# Designing a minibinder for a Gracilibacillus AAA family ATPase

Target sequence: MKLSVVIISGPCGVGKSTITKALVNNIEKTMLVEGDLLFHMISDQTMNWEQKLAITWQNILSVTNNALQSNLNVVIDYVVEDELDWFISQLTNENVEVYYIVLIANDEAIRDRIEKRGDIELLHRSSQLLQELSTKQANIPFLYDTTNKSITEIVQDLEKKMKHFRYKTME

Starting binder: SIIKEIEELIEATKKSKNPDAAKYIAQLEEELAAARAGGSEAESRKFLKNLTGQQQHDSEYRRRIEELQ

Modelled complex:
Amino acid sequence: MKLSVVIISGPCGVGKSTITKALVNNIEKTMLVEGDLLFHMISDQTMNWEQKLAITWQNILSVTNNALQSNLNVVIDYVVEDELDWFISQLTNENVEVYYIVLIANDEAIRDRIEKRGDIELLHRSSQLLQELSTKQANIPFLYDTTNKSITEIVQDLEKKMKHFRYKTME
Amino acid sequence: SIIKEIEELIEATKKSKNPDAAKYIAQLEEELAAARAGGSEAESRKFLKNLTGQQQHDSEYRRRIEELQ
């Protein structure tokens, strides 16, 4: 049986965790890896964000390899910047299909969600991350626009189009 | 300009729900002073990436706690 790893990226405010949780409910024998929770487990007050990010990616990798050894599919909910090729190269299971989805939405929808949450300080970072993720050449084939779609519509659409998000060979 | 970006982030952080907002404001004011004194733009941008990255994770953790309540 061929196992899968689904990596779901996107800027803050895009609704990534809600979409991811709904998607996982439809996949048998799956471990959900929430990068933000792994990041938060690092309680050290002296490390900066970059140091915690590096540890978080190592932990995502370890948990993923563990899940695959236990014959579990994996869904990863975390922002991917430059880590994707490294991460895939470190997977120990050679019989794994990797899918990569970059959730985007129009800037106005994202800003509205951030403002309603009271996280005004994130507006600039979220807008910048949206632009970076949506314009990165390597990401372009994997973009999914969530604008004006319900969670149910998005999940049904992603399941239908899953082959479109298959990441190319890991060589 | 980097100075204007830091100033805008200070004002936005003053409006934040983050319990640690005062800590971030103090760090931003320190960086603003360094930037005004002729500090490196590259170092200031690295500082902002680290600070806003932490703010982002603070926000996601608050959402997780709210979901559990």
């Amino acid at each position: 049986m061929k196992l899968s790893v689904v990596i779901i990226s996107g800027p803050c405010g895009v609704g990534k965790s809600t979409i991811t949780k709904a998607l996982v409910n439809n996949i048998e024998k799956t471990m959900l890896v929430e990068g933000d929770l792994l990041f938060h487990m690092i309680s050290d007050q002296t490390m900066n964000w970059e140091q915690k990010l590096a540890i978080t990616w190592q932990n995502i990798l370890s948990v993923t390899n563990n899940a695959l050894q236990s014959n579990l599919n994996v869904v990863i909910d975390y922002v991917v910047e430059d880590e994707l090729d490294w991460f895939i190269s470190q997977l120990t299971n050679e019989n794994v299909e990797v899918y990569y989805i970059v959730l985007i939405a129009n800037d106005e929808a994202i800003r509205d969600r951030i403002e309603k949450r009271g996280d005004i300080e994130l507006l600039h970072r979220s807008s910048q991350l949206l632009q970076e993720l949506s314009t990165k050449q390597a990401n372009i084939p994997f973009l999914y626009d969530t604008t004006n779609k319900s969670i149910t519509e998005i999940v049904q659409d992603l399941e239908k189009k899953m082959k479109h998000f298959r990441y190319k060979t890991m060589e | 300009s980097i100075i204007k970006e830091i100033e805008e982030l200070i004002e936005a952080t003053k409006k934040s729900k983050n319990p640690d907002a005062a800590k971030y404001i103090a760090q931003l004011e320190e960086e603003l002073a360094a930037a005004r004194a002729g500090g490196s733009e590259a170092e200031s941008r690295k500082f902002l990436k680290n600070l806003t990255g932490q703010q982002q994770h603070d926000s996601e953790y608050r959402r997780r706690i709210e979901e559990l309540q």

Nothing here is measured in a laboratory: all structures and binding effects are computational predictions.

## Mutant 1

Q: Relative to the reference (the best design so far, initially the starting binder), is a mutant with alanine in place of Leu9 predicted to bind more tightly or more loosely?

A: More loosely. Leu9, in the binder's first helix, rests against target Glu121, and alanine makes no steady contact. Binder Lys49 and Thr52 also lose hydrogen bonds to target Arg125, suggesting that leucine helps seat the neighboring interface.

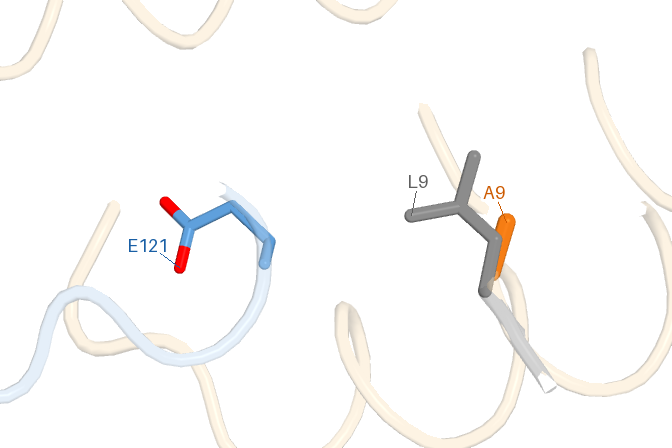
Alanine in place of Leu9 near target Glu121, with the old side chain gray, the new one orange and target residues blue. Only one of the repeated predictions is pictured each time, with dashes for its possible hydrogen bonds; the description keeps to bonds found in a majority of the models.

## Mutant 2

Q: What would you expect leucine in place of Tyr61 to do to binding strength?

A: Probably nothing. Both side chains lean on target His40 from the binder's third helix, so the aromatic ring appears dispensable. The reference keeps tyrosine.

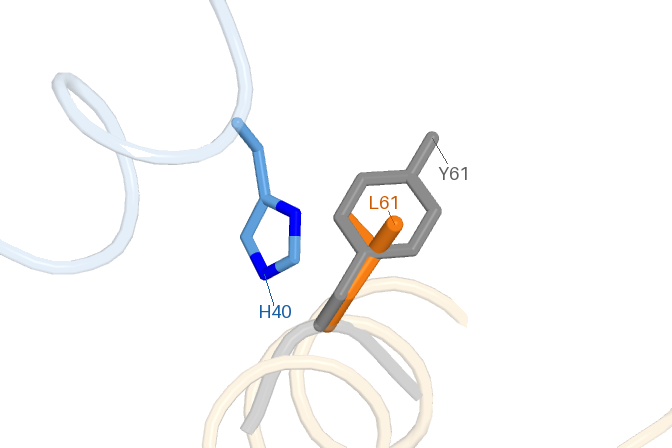
Leucine in place of Tyr61, beside target His40.

## Mutant 3

Q: Might glutamate in place of Gly53 be expected to give poorer binding?

A: Yes, poorer binding is expected. This third-helix glycine only grazes target Trp49 and Arg125. Glutamate contacts Trp49 and forms a salt bridge with Arg125, but approaches the negative target Glu81, while binder Lys49 and Asn50 lose hydrogen bonds. The site may tolerate added bulk or negative charge poorly.

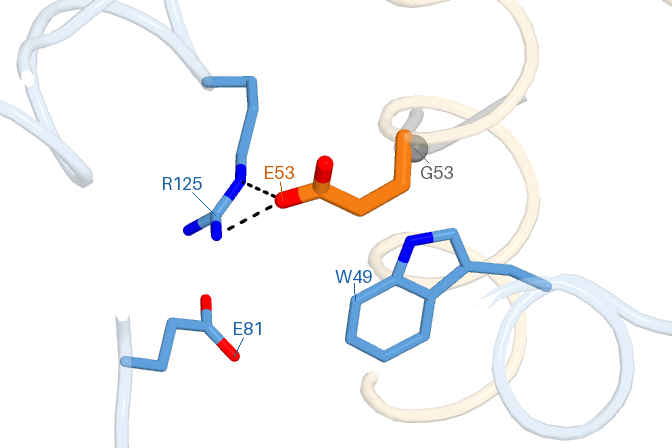
Glutamate in place of Gly53, with target Trp49, Glu81 and Arg125.

## Mutant 4

Q: In what direction, if any, would proline in place of Lys15, isoleucine in place of Gln56 and arginine in place of Glu60 move predicted binding?

A: Sharply downward. In the third helix, Ile56 retains target Cys12 but loses glutamine's contact and hydrogen bond with Arg125. Arg60 forfeits the salt bridge to target Arg117 and approaches the positive target Lys16. Pro15 gains contact with target Ile120, though proline may distort the first helix. Any of these changes could contribute.

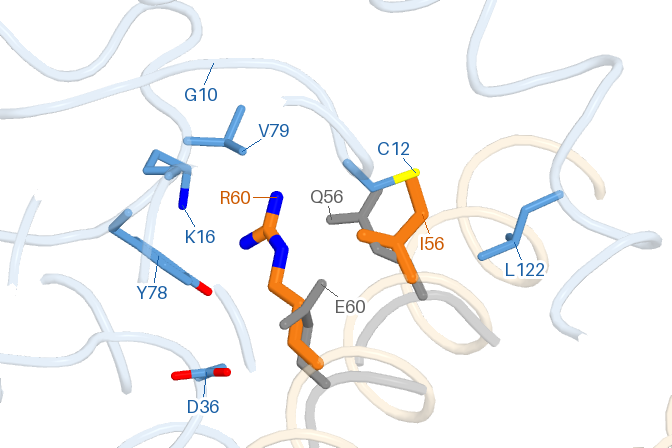
Arginine in place of Glu60 and isoleucine in place of Gln56, with target Cys12, Lys16, Asp36 and Leu122.

## Mutant 5

Q: Is tyrosine in place of Asn50, with leucine in place of Tyr61, a predicted gain in affinity?

A: No, predicted affinity falls. Asn50, in the third helix, nestles against target Asn48, Trp49 and Glu50 and hydrogen-bonds to the Glu50 backbone. Tyrosine loses that bond and the Asn48 contact. Leu61 still meets target His40 and was neutral alone, making Tyr50 the likely cause.

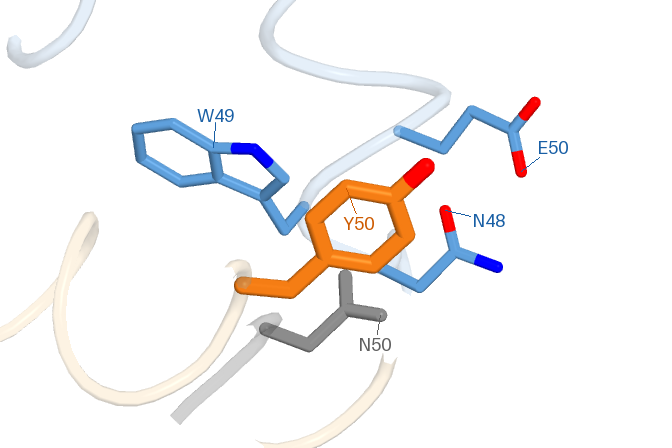
Tyrosine in place of Asn50, with target Asn48, Trp49 and Glu50.

## Mutant 6

Q: With arginine in place of Glu5, glutamate in place of Ser16 and glutamine in place of Asn50, is modelled binding tighter or looser?

A: Looser. First-helix Arg5 gains a hydrogen bond to target His124, and Gln50 preserves asparagine's contacts while adding hydrogen bonds. In the binder's loop, however, Glu16 trades serine's hydrogen bond to target Glu121 for like charges near Asp119 and Glu121. Binder Lys49 and Arg62 also lose salt bridges. Repulsion is plausible, but no change is isolated.

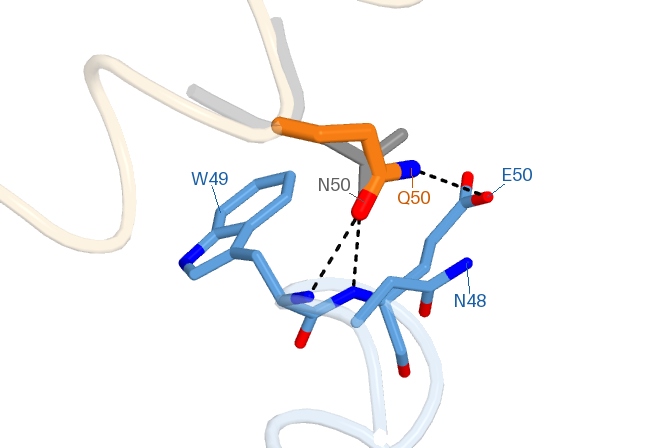
Glutamine in place of Asn50, with target Asn48, Trp49 and Glu50.

## Mutant 7

Q: What effect on binding would you expect from arginine in place of Lys46?

A: Probably none. This third-helix lysine only brushes target Glu50, whereas arginine forms a salt bridge with it. Water may compete with such a pairing and cancel its benefit. The reference keeps lysine.

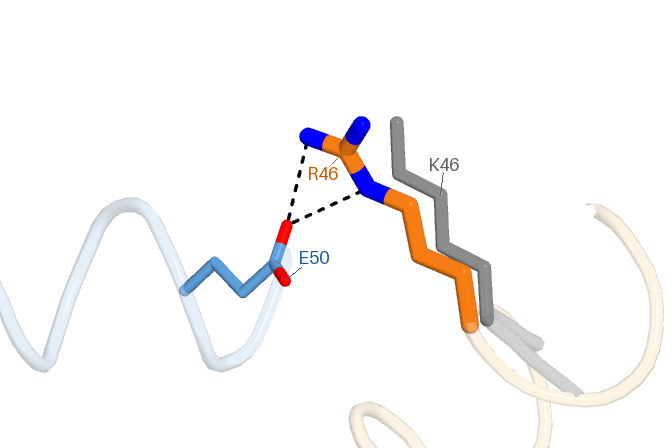
Arginine in place of Lys46, beside target Glu50.

## Mutant 8

Q: Might arginine in place of Ser16, with serine in place of Arg63, be expected to weaken binding?

A: Yes, weaker binding is expected. Arg16 forms salt bridges with target Asp119 and Glu121 and hydrogen-bonds to the Gly118 backbone. Ser63, in the third helix, gives up arginine's hydrogen bond to target Ser17 and contact with Arg117. That loss may outweigh the gains, although Arg16 could carry its own cost.

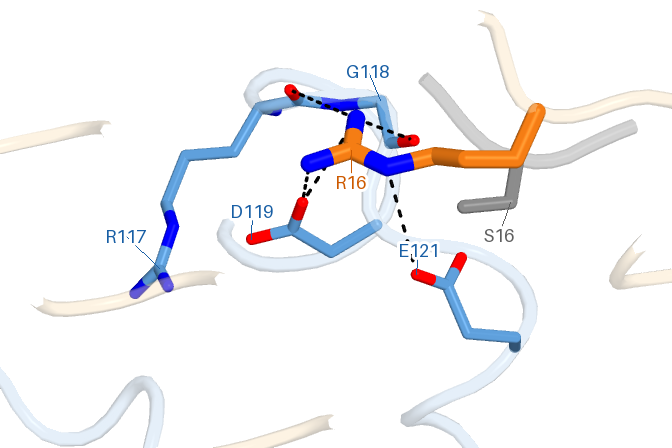
Arginine in place of Ser16, with target Arg117, Gly118, Asp119 and Glu121.

## Mutant 9

Q: Which way, if either, would alanine in place of Ser59 move predicted binding?

A: Upward, and this mutant becomes the reference. Ser59, in the third helix, hydrogen-bonds to target Arg117 and Asp119, while alanine instead fits against Leu122. Binder Gln54 gains a hydrogen bond to target Lys52, and binder Arg62 a salt bridge to Glu121. A small nonpolar group seems to suit this spot, and alanine also favors helices.

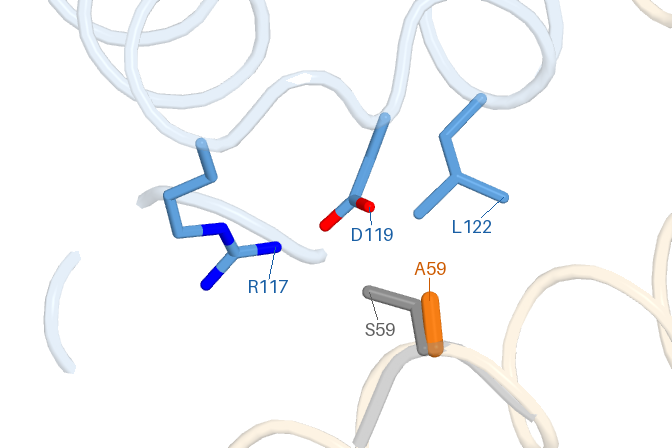
Alanine in place of Ser59, with target Arg117, Asp119 and Leu122.

## Mutant 10

Q: Does alanine in place of Lys46, with aspartate in place of Asn50, raise predicted affinity?

A: No, it reduces predicted affinity. Ala46 gives up only a marginal contact with target Glu50. Asp50 retains target Asn48 and Trp49 but loses its contact and backbone hydrogen bond with Glu50. Aspartate lacks asparagine's hydrogen-donating amide and adds negative charge near an acid, so it is the likelier cause.

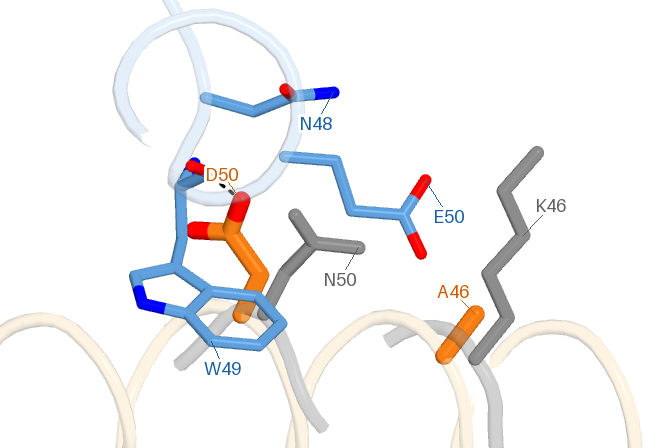
Aspartate in place of Asn50 and alanine in place of Lys46, with target Asn48, Trp49 and Glu50.

## Mutant 11

Q: Is a mutant with valine in place of Asn50, glutamine in place of Arg62 and glutamine in place of Arg64 a tighter or looser binder in the model?

A: Much looser. Val50 loses the backbone hydrogen bonds to target Trp49 and Glu50. Further along the third helix, Gln62 loses the salt bridges to target Asp119 and Glu121, and Gln64 keeps Leu37 but loses the bridge to Glu34. These polar losses probably add up, though their shares are unknown.

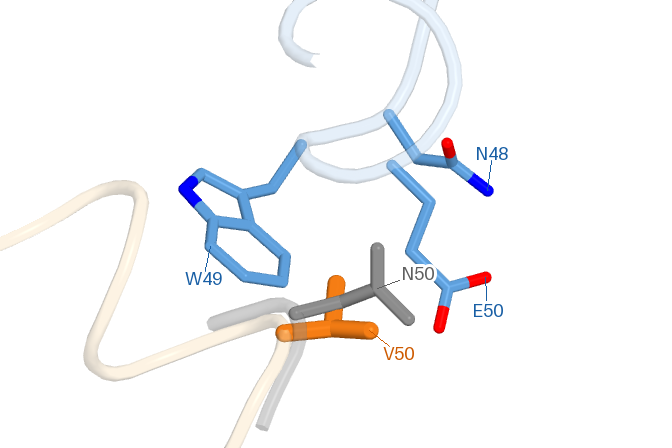
Valine in place of Asn50, with target Asn48, Trp49 and Glu50.

## Mutant 12

Q: What would you expect glycine in place of Ser16 to do to binding?

A: Probably nothing. Glycine loses the hydrogen bond to target Glu121 and only skims Gly118, Ile120 and Glu121, while binder Lys15 gains contact with Ile120. Serine's bond appears expendable, though the reference retains it.

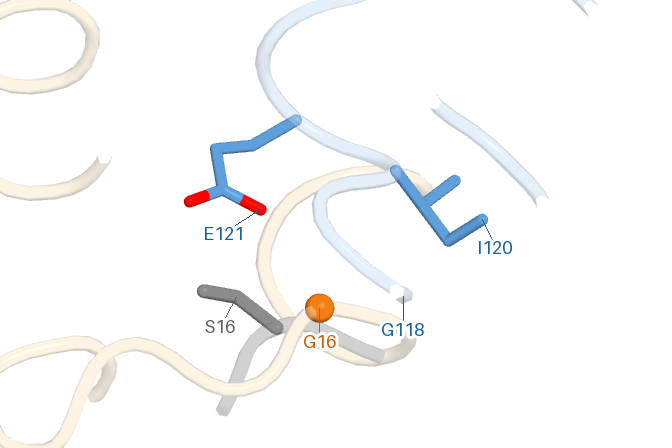
Glycine in place of Ser16, with target Gly118, Ile120 and Glu121.

## Mutant 13

Q: Should arginine in place of Ser16, with glutamate in place of Arg64, be expected to bind more poorly?

A: Yes, far poorer binding is expected. Arg16 again pairs with target Asp119 and Glu121. Glu64 gains a salt bridge to target Lys21 and a hydrogen bond to Ser17, but leaves Leu37 and faces the acids Glu34 and Asp77. The charge reversal may be costly, although Arg16, shared with mutant 8, remains suspect.

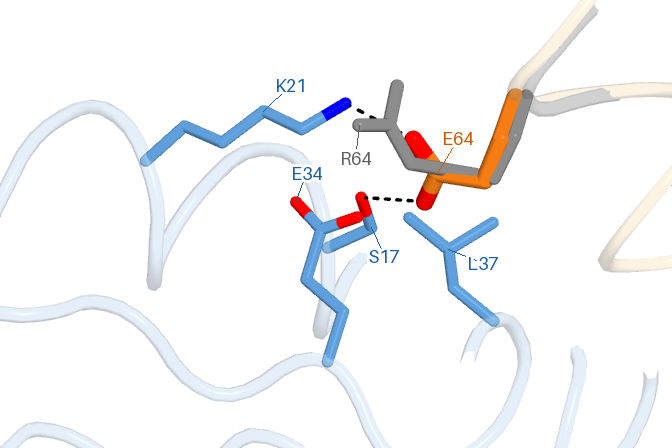
Glutamate in place of Arg64, with target Ser17, Lys21, Glu34 and Leu37.

## Mutant 14

Q: In what direction, if any, would methionine in place of Gln56 and alanine in place of His57 shift computed binding?

A: Upward, making this the new reference. Met56 loses the hydrogen bond to target Arg125 but lies against Cys12, Arg125 and Ser126. Ala57 retains target Phe39 while giving up histidine's hydrogen bonds to Asp36 and Tyr78. Flexible methionine may fill the site better, or removing histidine may spare the cost of burying a polar group. Neither change is tested alone.

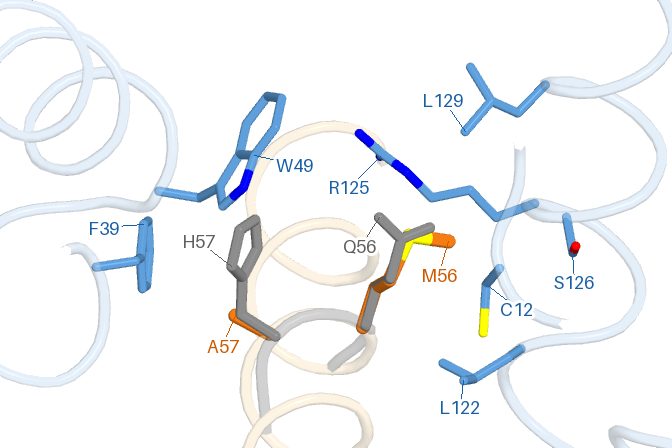
Methionine in place of Gln56 and alanine in place of His57, with target Cys12, Phe39, Arg125 and Ser126.

## Mutant 15

Q: Do aspartate in place of Ala12, glycine in place of Ser16 and lysine in place of Arg63 together give a predicted gain in affinity?

A: Yes, predicted affinity improves, and the reference takes all three changes. First-helix Asp12 keeps target Ile120 but loses Glu121, and Gly16 again drops its hydrogen bond. Lys63 preserves the hydrogen bond to target Ser17 and the contact with Arg117, apparently with less charge repulsion. Binder Arg62 regains the bridge to target Glu121 that it lost in mutant 14. Glycine alone was neutral earlier, pointing to the other changes or the combination.

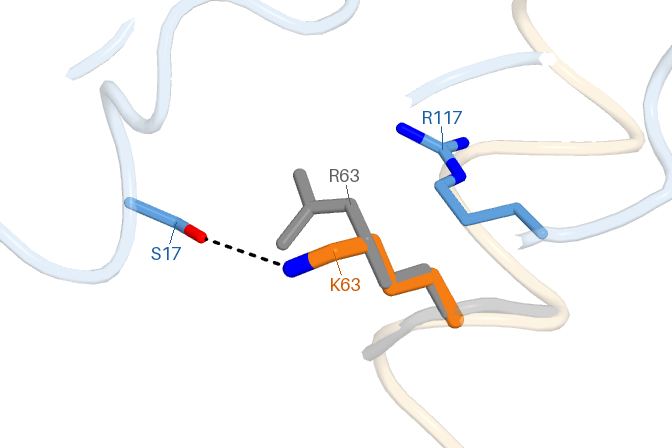
Lysine in place of Arg63, with target Ser17 and Arg117.

## Mutant 16

Q: With arginine in place of Thr13 and glutamate in place of Gln54, is predicted binding tighter or looser?

A: Much looser. First-helix Arg13 turns a glancing contact with target Glu121 into a hydrogen bond to its backbone. Third-helix Glu54 converts a hydrogen bond with target Lys52 into a salt bridge but leaves Phe39. Binder Arg62 loses its bridges to target Asp119 and Glu121, and binder Lys17 its bond to the Arg117 backbone. These indirect losses may explain the drop, but cannot be assigned to either change.

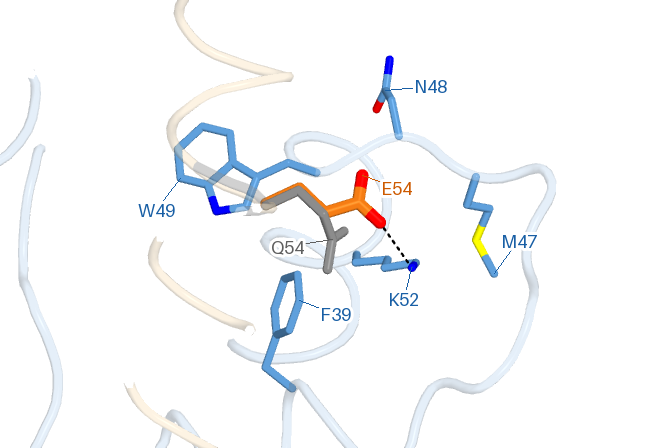
Glutamate in place of Gln54, with target Phe39, Trp49 and Lys52.

## Mutant 17

Q: What would you expect isoleucine in place of Ala59 to do to binding strength?

A: Probably weaken it. Isoleucine keeps alanine's contacts with target Asp119 and Leu122 and adds Glu121, but binder Arg62 loses its salt bridge to Glu121. The branched side chain may crowd a site suited to a methyl group. The reference keeps alanine.

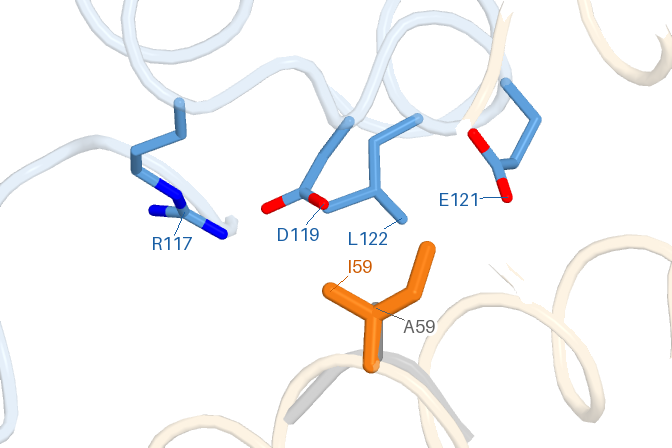
Isoleucine in place of Ala59, with target Arg117, Asp119, Glu121 and Leu122.

## What this target wants

The best design is mutant 15, which also carries the changes from mutants 9 and 14. It is predicted to bind far better than the starting binder, with a confidently modelled interface.

Final binder: SIIKEIEELIEDTKKGKNPDAAKYIAQLEEELAAARAGGSEAESRKFLKNLTGQQMADAEYRKRIEELQ

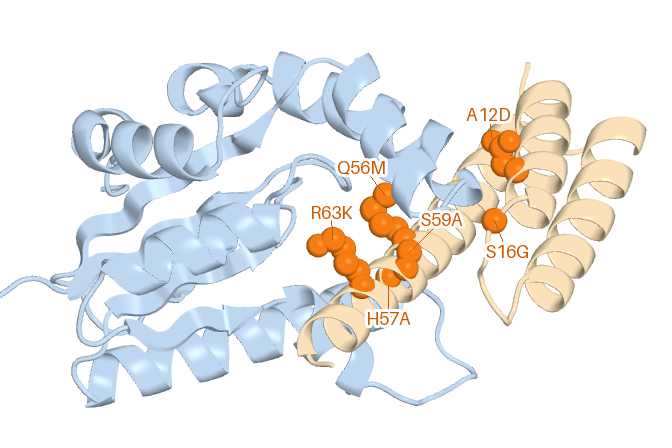
The final complex, with the target pale blue, the binder pale orange and side chains that differ from the start as orange spheres.

The binder's third helix carries most of the interface. The predictions favor small, nonpolar Ala59 against target Leu122 and, as a pair, Met56 against target Cys12 and Arg125 with Ala57 against Phe39. They also favor keeping binder Leu9, Gly53 and Asn50, whose amide suits the target backbone at Trp49 and Glu50.

The favored charge pattern places binder Glu60 by target Arg117, Arg62 by Asp119 and Glu121, Lys63 within reach of Ser17, and Arg64 by Glu34 and Asp77. This evidence comes from combined changes, so individual contributions are uncertain. Binder positions 46 and 61 tolerate the conservative changes tested, and position 16 accepts serine or glycine.

The predictions argue against bulk at binder position 59, glutamate at 53 and, less certainly, charged residues at 16 or charge reversals at 60 and 64. They favor preserving the surrounding contacts over simply adding salt bridges, which repeatedly bring no predicted gain.